The target is a cyclophilin-like domain-containing protein from Streptococcus, possibly just one domain of it. The site lies mostly on its strands, with contributions from loops and a helix.

Target sequence: MFLISIHEERFELQLLDSPAAREFEALLPLTIEMKHVNSNEVYATLGTRFTSEDKKAGQIYAGDLKLWNGEGLVLFYHDFPSQYAYTDLGTVVNVKGLAQALSHSSRVTFMKV

Starting antibody Fv: VH: EVQLQQSGAELARPGASVKLSCKASGYTFTDHSIQWVKQRPGQGLEWIGAIYPDDGDTRYIQNFKGKATLTADKSSSTAYMQLSSLASEDSAVYYCARYGGFDTLGGLYYWGQGTSVTVSS VL: DIVMTQSPASLSMAIGEKVTIRCITSTDVKFGVNWYQQKPGEPPKLLISEFGRRAPGVPSRFSSSGYGTDFVFTIENMLSEDVADYYCLQSYSRVRTFGGGTKLEIK

Backbone model:
């Protein structure tokens, strides 16, 4: 099982079975300071390049975890249409409280339990 | 070493207010919440609320809304709980506590020694 | 607020016996229950955090299991030093709630 912890709130994360998701899993546990972008997502570079397969998103959903440009980790907390391409990593199972937690802290911890 | 040092015992009259303190050391104060717990003599534990010093976010269990007010002072690494309109049922030991970390997920690992409050006429 | 129904309220056990304490939650809290021991005059001590993880230094005779609404705390081979009050706490929701407690005594 995978978790995200933000502002001492925990969210279940489902990772895909893909090369990028397996490479991300190998970095866990991971605590990173992310930055809000466009009031829709938090972003941070991971300092390493991942195996990626970028695809146009079309529609973003709150809880989507994606990789930008092979090295940027993106966690979305709103639904919106997008023209940009990303590599999918996984999704948050239940997004209730996710945006609220991110409004208090953008220090995000990813872990396997 | 993480430590939570609480203020000394309080004796108060009904209807008065008291302000309890919890001084934190051994960690970056703004990285963790401070949580508060009540225990009446011979009774169980009762969770009161939490304060997040980084942005001042607070949470209270319903029974303590209007009774307890949680604040934090970043410059002194001290959390405070003010109890207002004191009554006999507010006589208790009050603890502050903090989460431990990833090895103790969701667990209050660090505790202050407790502060006794006695309300008498 | 989430109601925690802890049972039994008191329990007398002989040395070496298995102790079982339960917490039932009013709503689904996933793995979000943790367990505390408290001896007279002392603050509570965390024994088991979420996901049944023992806190540093806690002996393996202490364990917990459960998911959702039904949680069990177990002491294998009770010792005299295990005489204490025990509490469950749910840490899943924004506001936490304790169970009512269990007083554990030597028979």
């Amino acid at each position: 099982m995978f978790l995200i912890s933000i502002h001492e709130e925990r969210f279940e994360l489902q990772l895909l079975d893909s090369p990028a998701a397996r490479e991300f899993e190998a970095l866990l546990p991971l605590t990173i300071e992310m930055k809000h972008v466009n009031s829709n997502e938090v972003y941070a570079t991971l300092g390493t390049r991942f195996t990626s397969e970028d695809k146009k998103a079309g529609q973003i959903y709150a809880g989507d975890l994606k990789l930008w440009n092979g090295e940027g980790l993106v966690l979305f907390y709103h639904d919106f249409p997008s023209q940009y391409a990303y590599t999918d990593l996984g999704t948050v199972v239940n997004v209730k409280g996710l945006a609220q937690a991110l409004s208090h802290s953008s220090r995000v911890t990813f872990m396997k339990v | 070493e993480v430590q939570l040092q609480q203020s000394g015992a309080e004796l108060a009259r009904p209807g008065a207010s008291v302000k309890l303190s919890c001084k934190a050391s051994g960690y970056t104060f703004t990285d963790h919440s401070i949580q508060w717990v009540k225990q009446r003599p011979g009774q169980g534990l009762e969770w009161i609320g939490a304060i997040y010093p980084d942005d001042g976010d607070t949470r209270y269990i319903q029974n303590f809304k209007g009774k307890a007010t949680l604040t934090a002072d970043k410059s002194s690494s001290t959390a405070y709980m003010q109890l207002s309109s004191l009554a006999s049922e507010d006589s208790a030991v009050y603890y502050c506590a903090r989460y431990g970390g990833f090895d103790t997920l969701g667990g209050l690992y660090y505790w202050g020694q407790g502060t006794s409050v006695t309300v008498s006429s | 607020d989430i109601v925690m129904t802890q049972s039994p309220a008191s329990l007398s056990m002989a040395i070496g016996e298995k102790v079982t304490i339960r917490c039932i939650t009013s709503t689904d809290v996933k793995f979000g229950v943790n367990w505390y021991q408290q001896k007279p005059g002392e603050p509570p001590k965390l024994l088991i955090s979420e996901f049944g993880r023992r806190a540093p230094g806690v002996p393996s005779r202490f364990s917990s299991s459960g998911y959702g609404t039904d949680f069990v705390f177990t002491i294998e081979n009770m010792l005299s030093e295990d005489v204490a009050d025990y509490y469950c706490l749910q840490s899943y929701s924004r506001v936490r709630t304790f169970g009512g407690g269990t007083k554990l005594e030597i028979k």

Computation, not experiment, supplies every structure here and every verdict on whether binding strengthens, weakens or holds. Each candidate is made from and compared with the template, the best design so far. Antibody residues are marked heavy or light, and numbering is sequential along each chain.

## Heavy D31S, light R96L

Heavy D31 forms a salt bridge with target R107, while light R96 sits near the like-charged target R10. What happens when serine and leucine remove both antibody charges?

The predicted effect is strongly negative, and no reliable pose emerges. Losing the bridge may outweigh any relief from repulsion, though either mutation could be responsible.

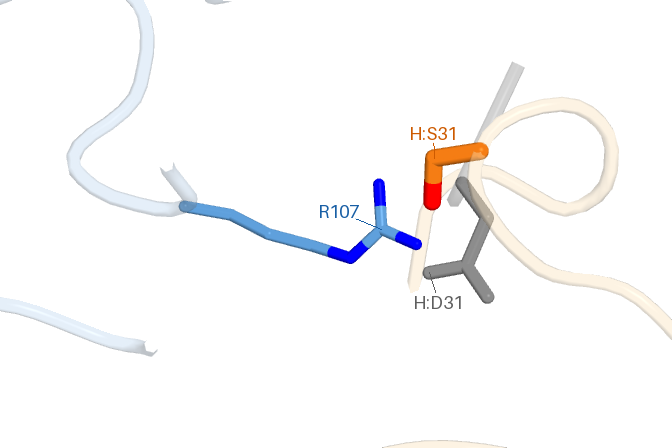
Heavy D31S beside target R107, with the old side chain gray, the new one orange and the target blue. The close-ups each come from a single predicted structure, whose polar contacts are dashed; the text goes by what most predictions agree on, which may be fewer bonds.

## Light F31Y, light E50Q

Light F31 rests against target M1, and light E50 pairs with target R10. How does a candidate with tyrosine and glutamine there fare?

The modelled interface deteriorates sharply, leaving the antibody's placement uncertain. Neutral glutamine cannot keep the salt bridge, a plausible cause, but tyrosine's added hydroxyl may contribute.

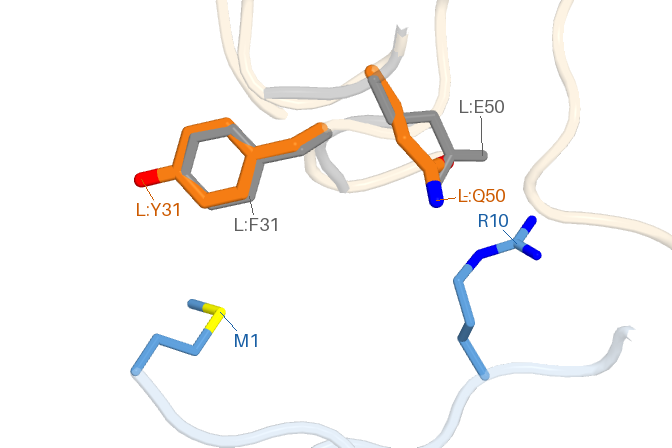
Light F31Y and E50Q laid onto the template's pose, with target M1 and R10.

## Heavy Q35R, heavy Y52F

Heavy Q35 grazes target E8, and heavy Y52 lies against target H7 and E8. What comes of making the first positive and removing the second's hydroxyl?

The predicted effect is very negative, with no dependable pose. Arginine might seem to suit a nearby glutamate, but it may lack room, or the hydroxyl may matter.

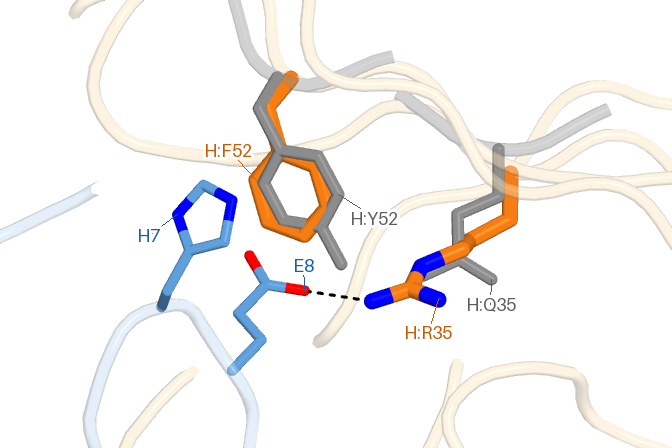
Heavy Y52F and Q35R with target H7 and E8.

## Heavy D31R, light K30I

Heavy D31 pairs with target R107, whereas light K30 has no lasting target contact. What do arginine and isoleucine do here?

They make the modelled interface deteriorate badly, and no clear pose remains. Facing target R107 with another positive charge probably turns attraction into repulsion, although that mutation is not tested alone.

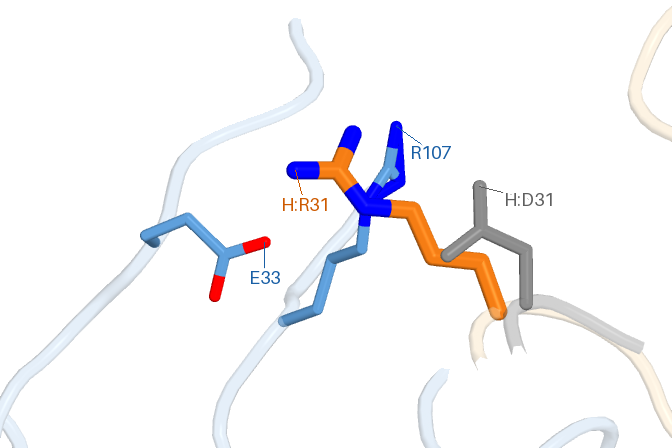
Heavy D31R with target E33 and R107.

## Heavy D31Y, heavy Y52G

What if tyrosine replaces heavy D31, the partner of target R107, while glycine removes the heavy Y52 ring from target H7 and E8?

A large negative effect is predicted, without a trustworthy pose. Giving up both a salt bridge and a packing surface is the likely cost.

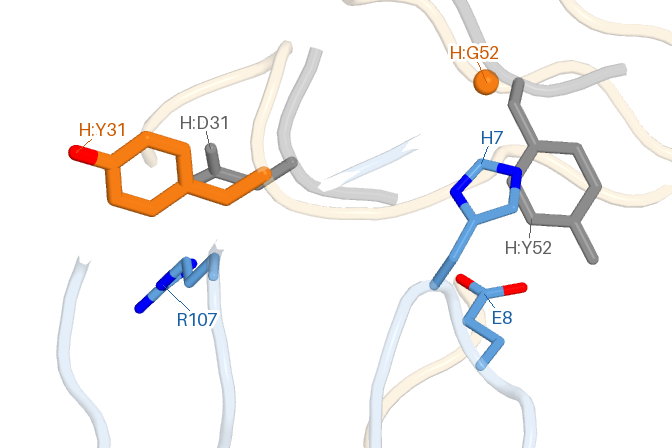
Heavy D31Y and Y52G with target H7, E8 and R107.

## Heavy D103Y

Heavy D103, in CDR-H3, has no consistent contact with the target. What follows from a tyrosine there?

The modelled interface deteriorates greatly, and the antibody cannot be placed reliably. The contacts do not explain this. The starting design remains the template.

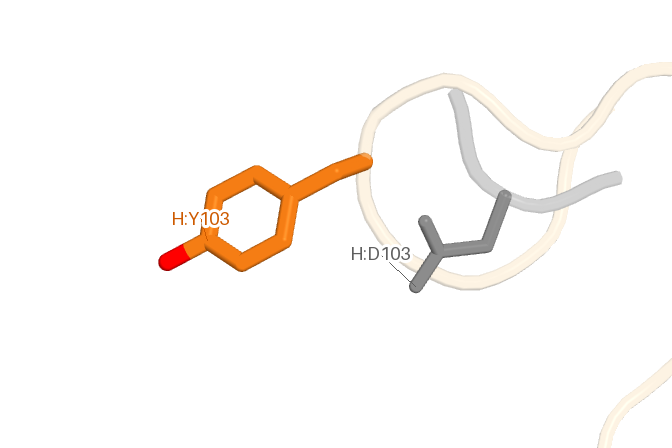
Heavy D103Y laid onto the template's pose, with no target residue near enough to draw.

## Light V29L, light Y92E

Light V29 has no stable target contact, and light Y92, in CDR-L3, only brushes target E9. How do leucine and glutamate compare?

The predicted effect is positive, and both mutations enter the template. Light L29 still has no regular partner, while light E92 grazes target E9 and R10. Light F31 gains packing against target L3 and R10, and light R96 no longer sits close to target R10. The benefit may be indirect, through loop positioning and charge balance, and cannot be assigned to either mutation.

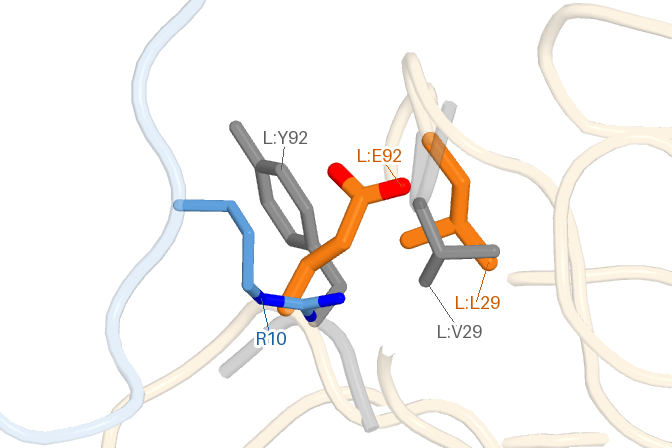
Light Y92E and V29L with target R10.

## Heavy D57N

Heavy D57, in CDR-H2, hydrogen-bonds to target H7 and lies against both it and target H104. What does the similarly shaped but neutral asparagine do?

The modelled interface deteriorates. Heavy N57 keeps only the contact with target H104, light F31 leaves target M1, and light R96 again approaches target R10. The carboxylate is probably the better partner for target H7.

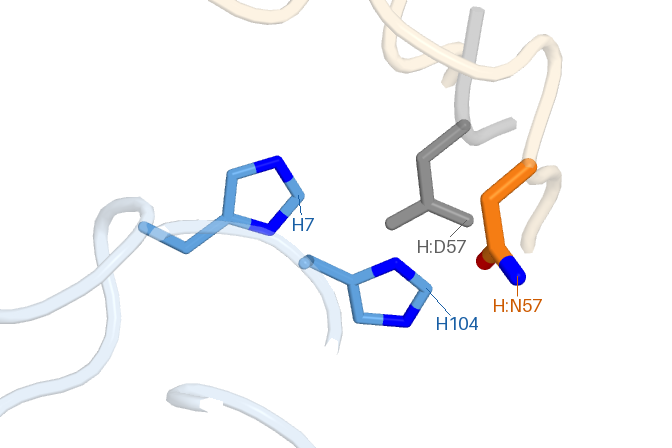
Heavy D57N with target H7 and H104.

## Heavy Y99I

Heavy Y99, in CDR-H3, presses against target E8. What happens when its ring gives way to a smaller, branched side chain?

The modelled interface improves, so the template takes on this mutation. Heavy I99 still meets target E8, and no new contact explains the gain. Isoleucine may simply fit the space better.

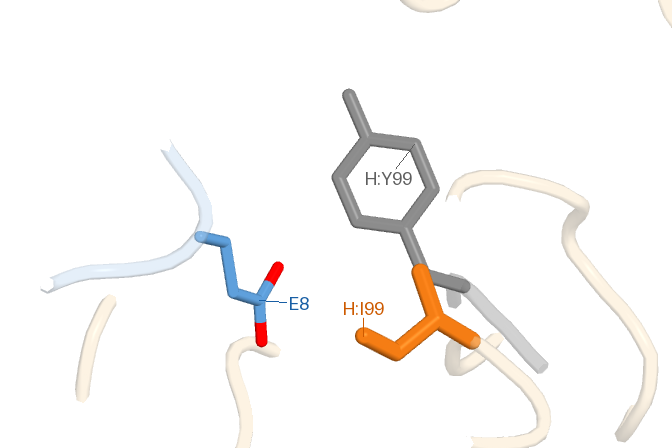
Heavy Y99I with target E8.

## Heavy R59Y, light R96Q

Heavy R59 makes a salt bridge with target E9, and light R96 lightly touches target E8. What is the effect of neutral residues at both positions?

It is predicted to be strongly negative. Neither new residue holds a target contact, and heavy D57 loses its hydrogen bond to target H7. New hydrogen bonds link heavy H32 to target E8, and heavy D54 and light R94 to target H7. These apparently cannot replace positive charge beside the two glutamates.

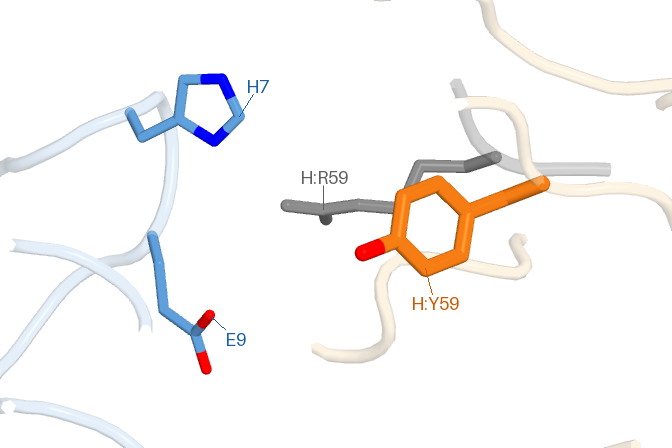
Heavy R59Y with target H7 and E9.

## Heavy D103Y on the current template

Heavy D103 still lacks a steady target partner, but the template now carries light V29L, light Y92E and heavy Y99I. How does tyrosine fare here?

The predicted effect is roughly neutral, and the template keeps aspartate. Heavy Y103 finds no partner either. The mutation's earlier cost therefore seems to depend on the surrounding sequence.

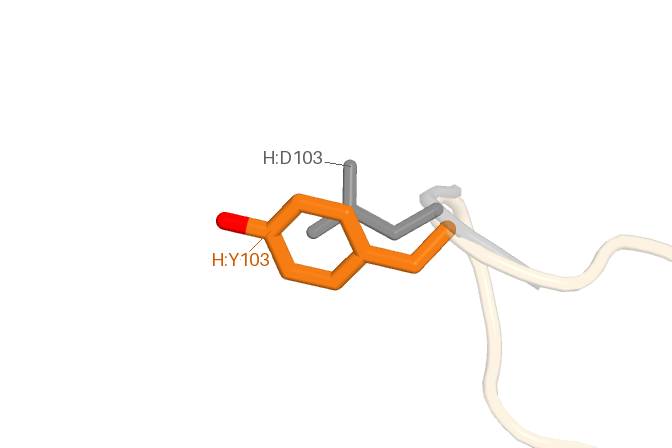
Heavy D103Y, with no target residue close enough to show.

## Heavy Y52K

The ring of heavy Y52 covers target H7 and E8. What does a flexible, positive lysine do near this acidic stretch?

Its predicted effect is negative. Heavy K52 touches target H7, hydrogen-bonds to its backbone and forms a salt bridge with target E9. Heavy D54 and D55 also gain bonds to target H7, but heavy D57 loses its own, along with its packing against target H104. The new polar contacts seem worth less than the ring and the arrangement it supports.

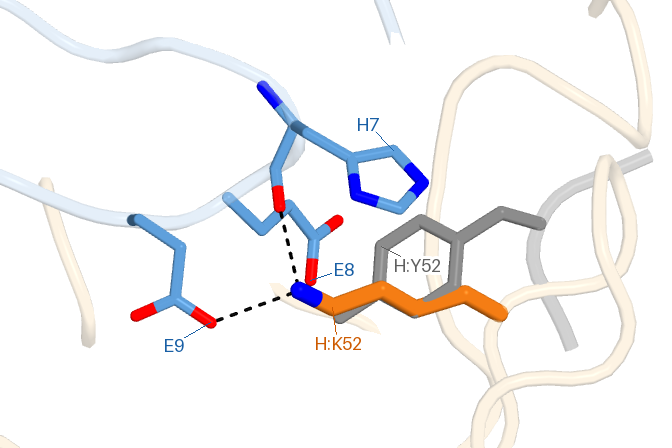
Heavy Y52K with target H7, E8 and E9.

## Heavy S33F, heavy L105T

Heavy S33 hydrogen-bonds to target E8 through both backbone and side chain, and heavy L105 leans on target V113. What results from phenylalanine and threonine?

The modelled interface improves, and this candidate becomes the template. Heavy F33 lies against target H7 and E8, while heavy T105 only skims target R10 and M111. Heavy Q35 now hydrogen-bonds to target E8, heavy Y52 trades target E8 for packing and a hydrogen bond with target S105, and light F51 leaves target M1. Broader coverage of the target loop may explain the gain, but neither mutation is isolated.

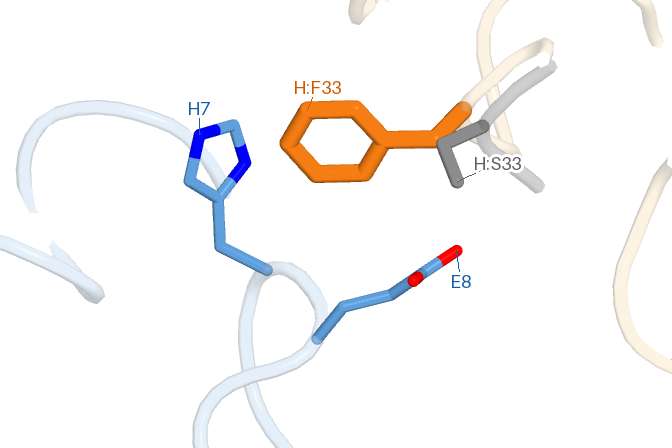
Heavy S33F with target H7 and E8.

## Heavy I99P, heavy F102D

Heavy I99 contacts target E8, and heavy F102 sits on target P29, L30 and T109. How does CDR-H3 respond to proline and aspartate?

The modelled interface deteriorates severely. Heavy P99 hardly reaches target E8, and heavy D102 offers a hydrogen bond to target T31 in place of the ring's packing. A charge probably suits this largely nonpolar patch poorly, and proline may also distort the loop.

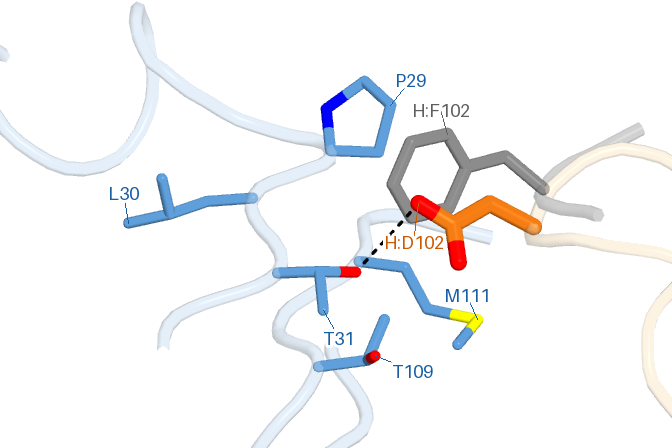
Heavy F102D with target P29, L30, T31, T109 and M111.

## Heavy F33Y, heavy G106R

Heavy F33 rests on target H7 and E8, and heavy G106 just reaches target R10. What if the first gains a hydroxyl and the second becomes arginine?

The predicted effect is heavily negative, with no settled pose. A bulky positive residue beside target R10 could cause crowding and repulsion, though the hydroxyl may share the blame.

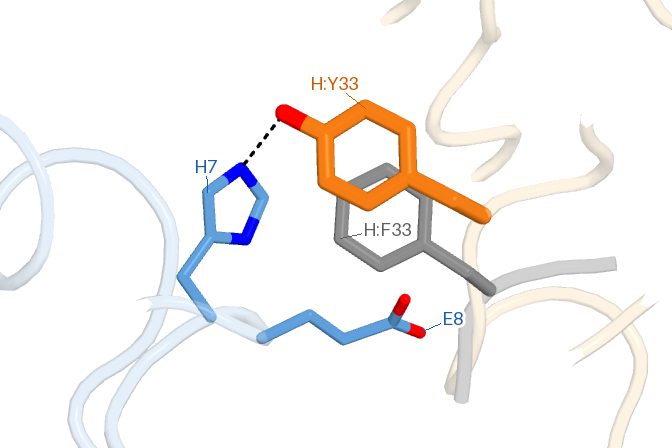
Heavy F33Y with target H7 and E8.

## What this target wants

The best design carries heavy S33F, Y99I and L105T with light V29L and Y92E. Its interface is confidently modelled and is predicted to be far better than the starting one.

Final sequence: VH: EVQLQQSGAELARPGASVKLSCKASGYTFTDHFIQWVKQRPGQGLEWIGAIYPDDGDTRYIQNFKGKATLTADKSSSTAYMQLSSLASEDSAVYYCARIGGFDTTGGLYYWGQGTSVTVSS VL: DIVMTQSPASLSMAIGEKVTIRCITSTDLKFGVNWYQQKPGEPPKLLISEFGRRAPGVPSRFSSSGYGTDFVFTIENMLSEDVADYYCLQSESRVRTFGGGTKLEIK

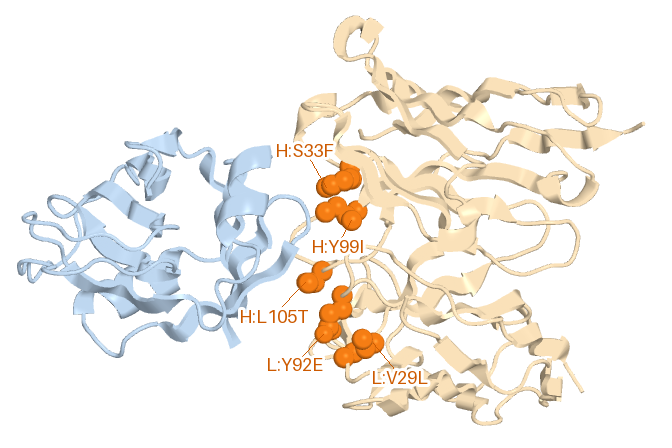
The final complex, with the target pale blue, the antibody pale orange and the mutated side chains as orange spheres.

The predictions favor complementary charges: acidic heavy D31 and light E50 facing target R107 and R10, respectively, basic heavy R59 and light R94 facing target E9, and light R96 facing target E8.

Around target H7 and E8, they favor rings at heavy 33 and 52, isoleucine at heavy 99, and hydrogen bonds from heavy Q35 and D57, with heavy D55 bonding to nearby target H104. Phenylalanines supply further packing: heavy F102 on target P29, L30 and T109, light F31 on target L3 and R10, and light F51 on target L3 and V113.

They disfavor neutralizing heavy D57 or exchanging the heavy Y52 ring for lysine. Paired mutations suggest, less certainly, avoiding broken salt bridges, arginine at heavy 31, 35 or 106, and a charge in place of heavy F102. On this surface, the predictions favor keeping matched charges and close packing over merely adding polar contacts.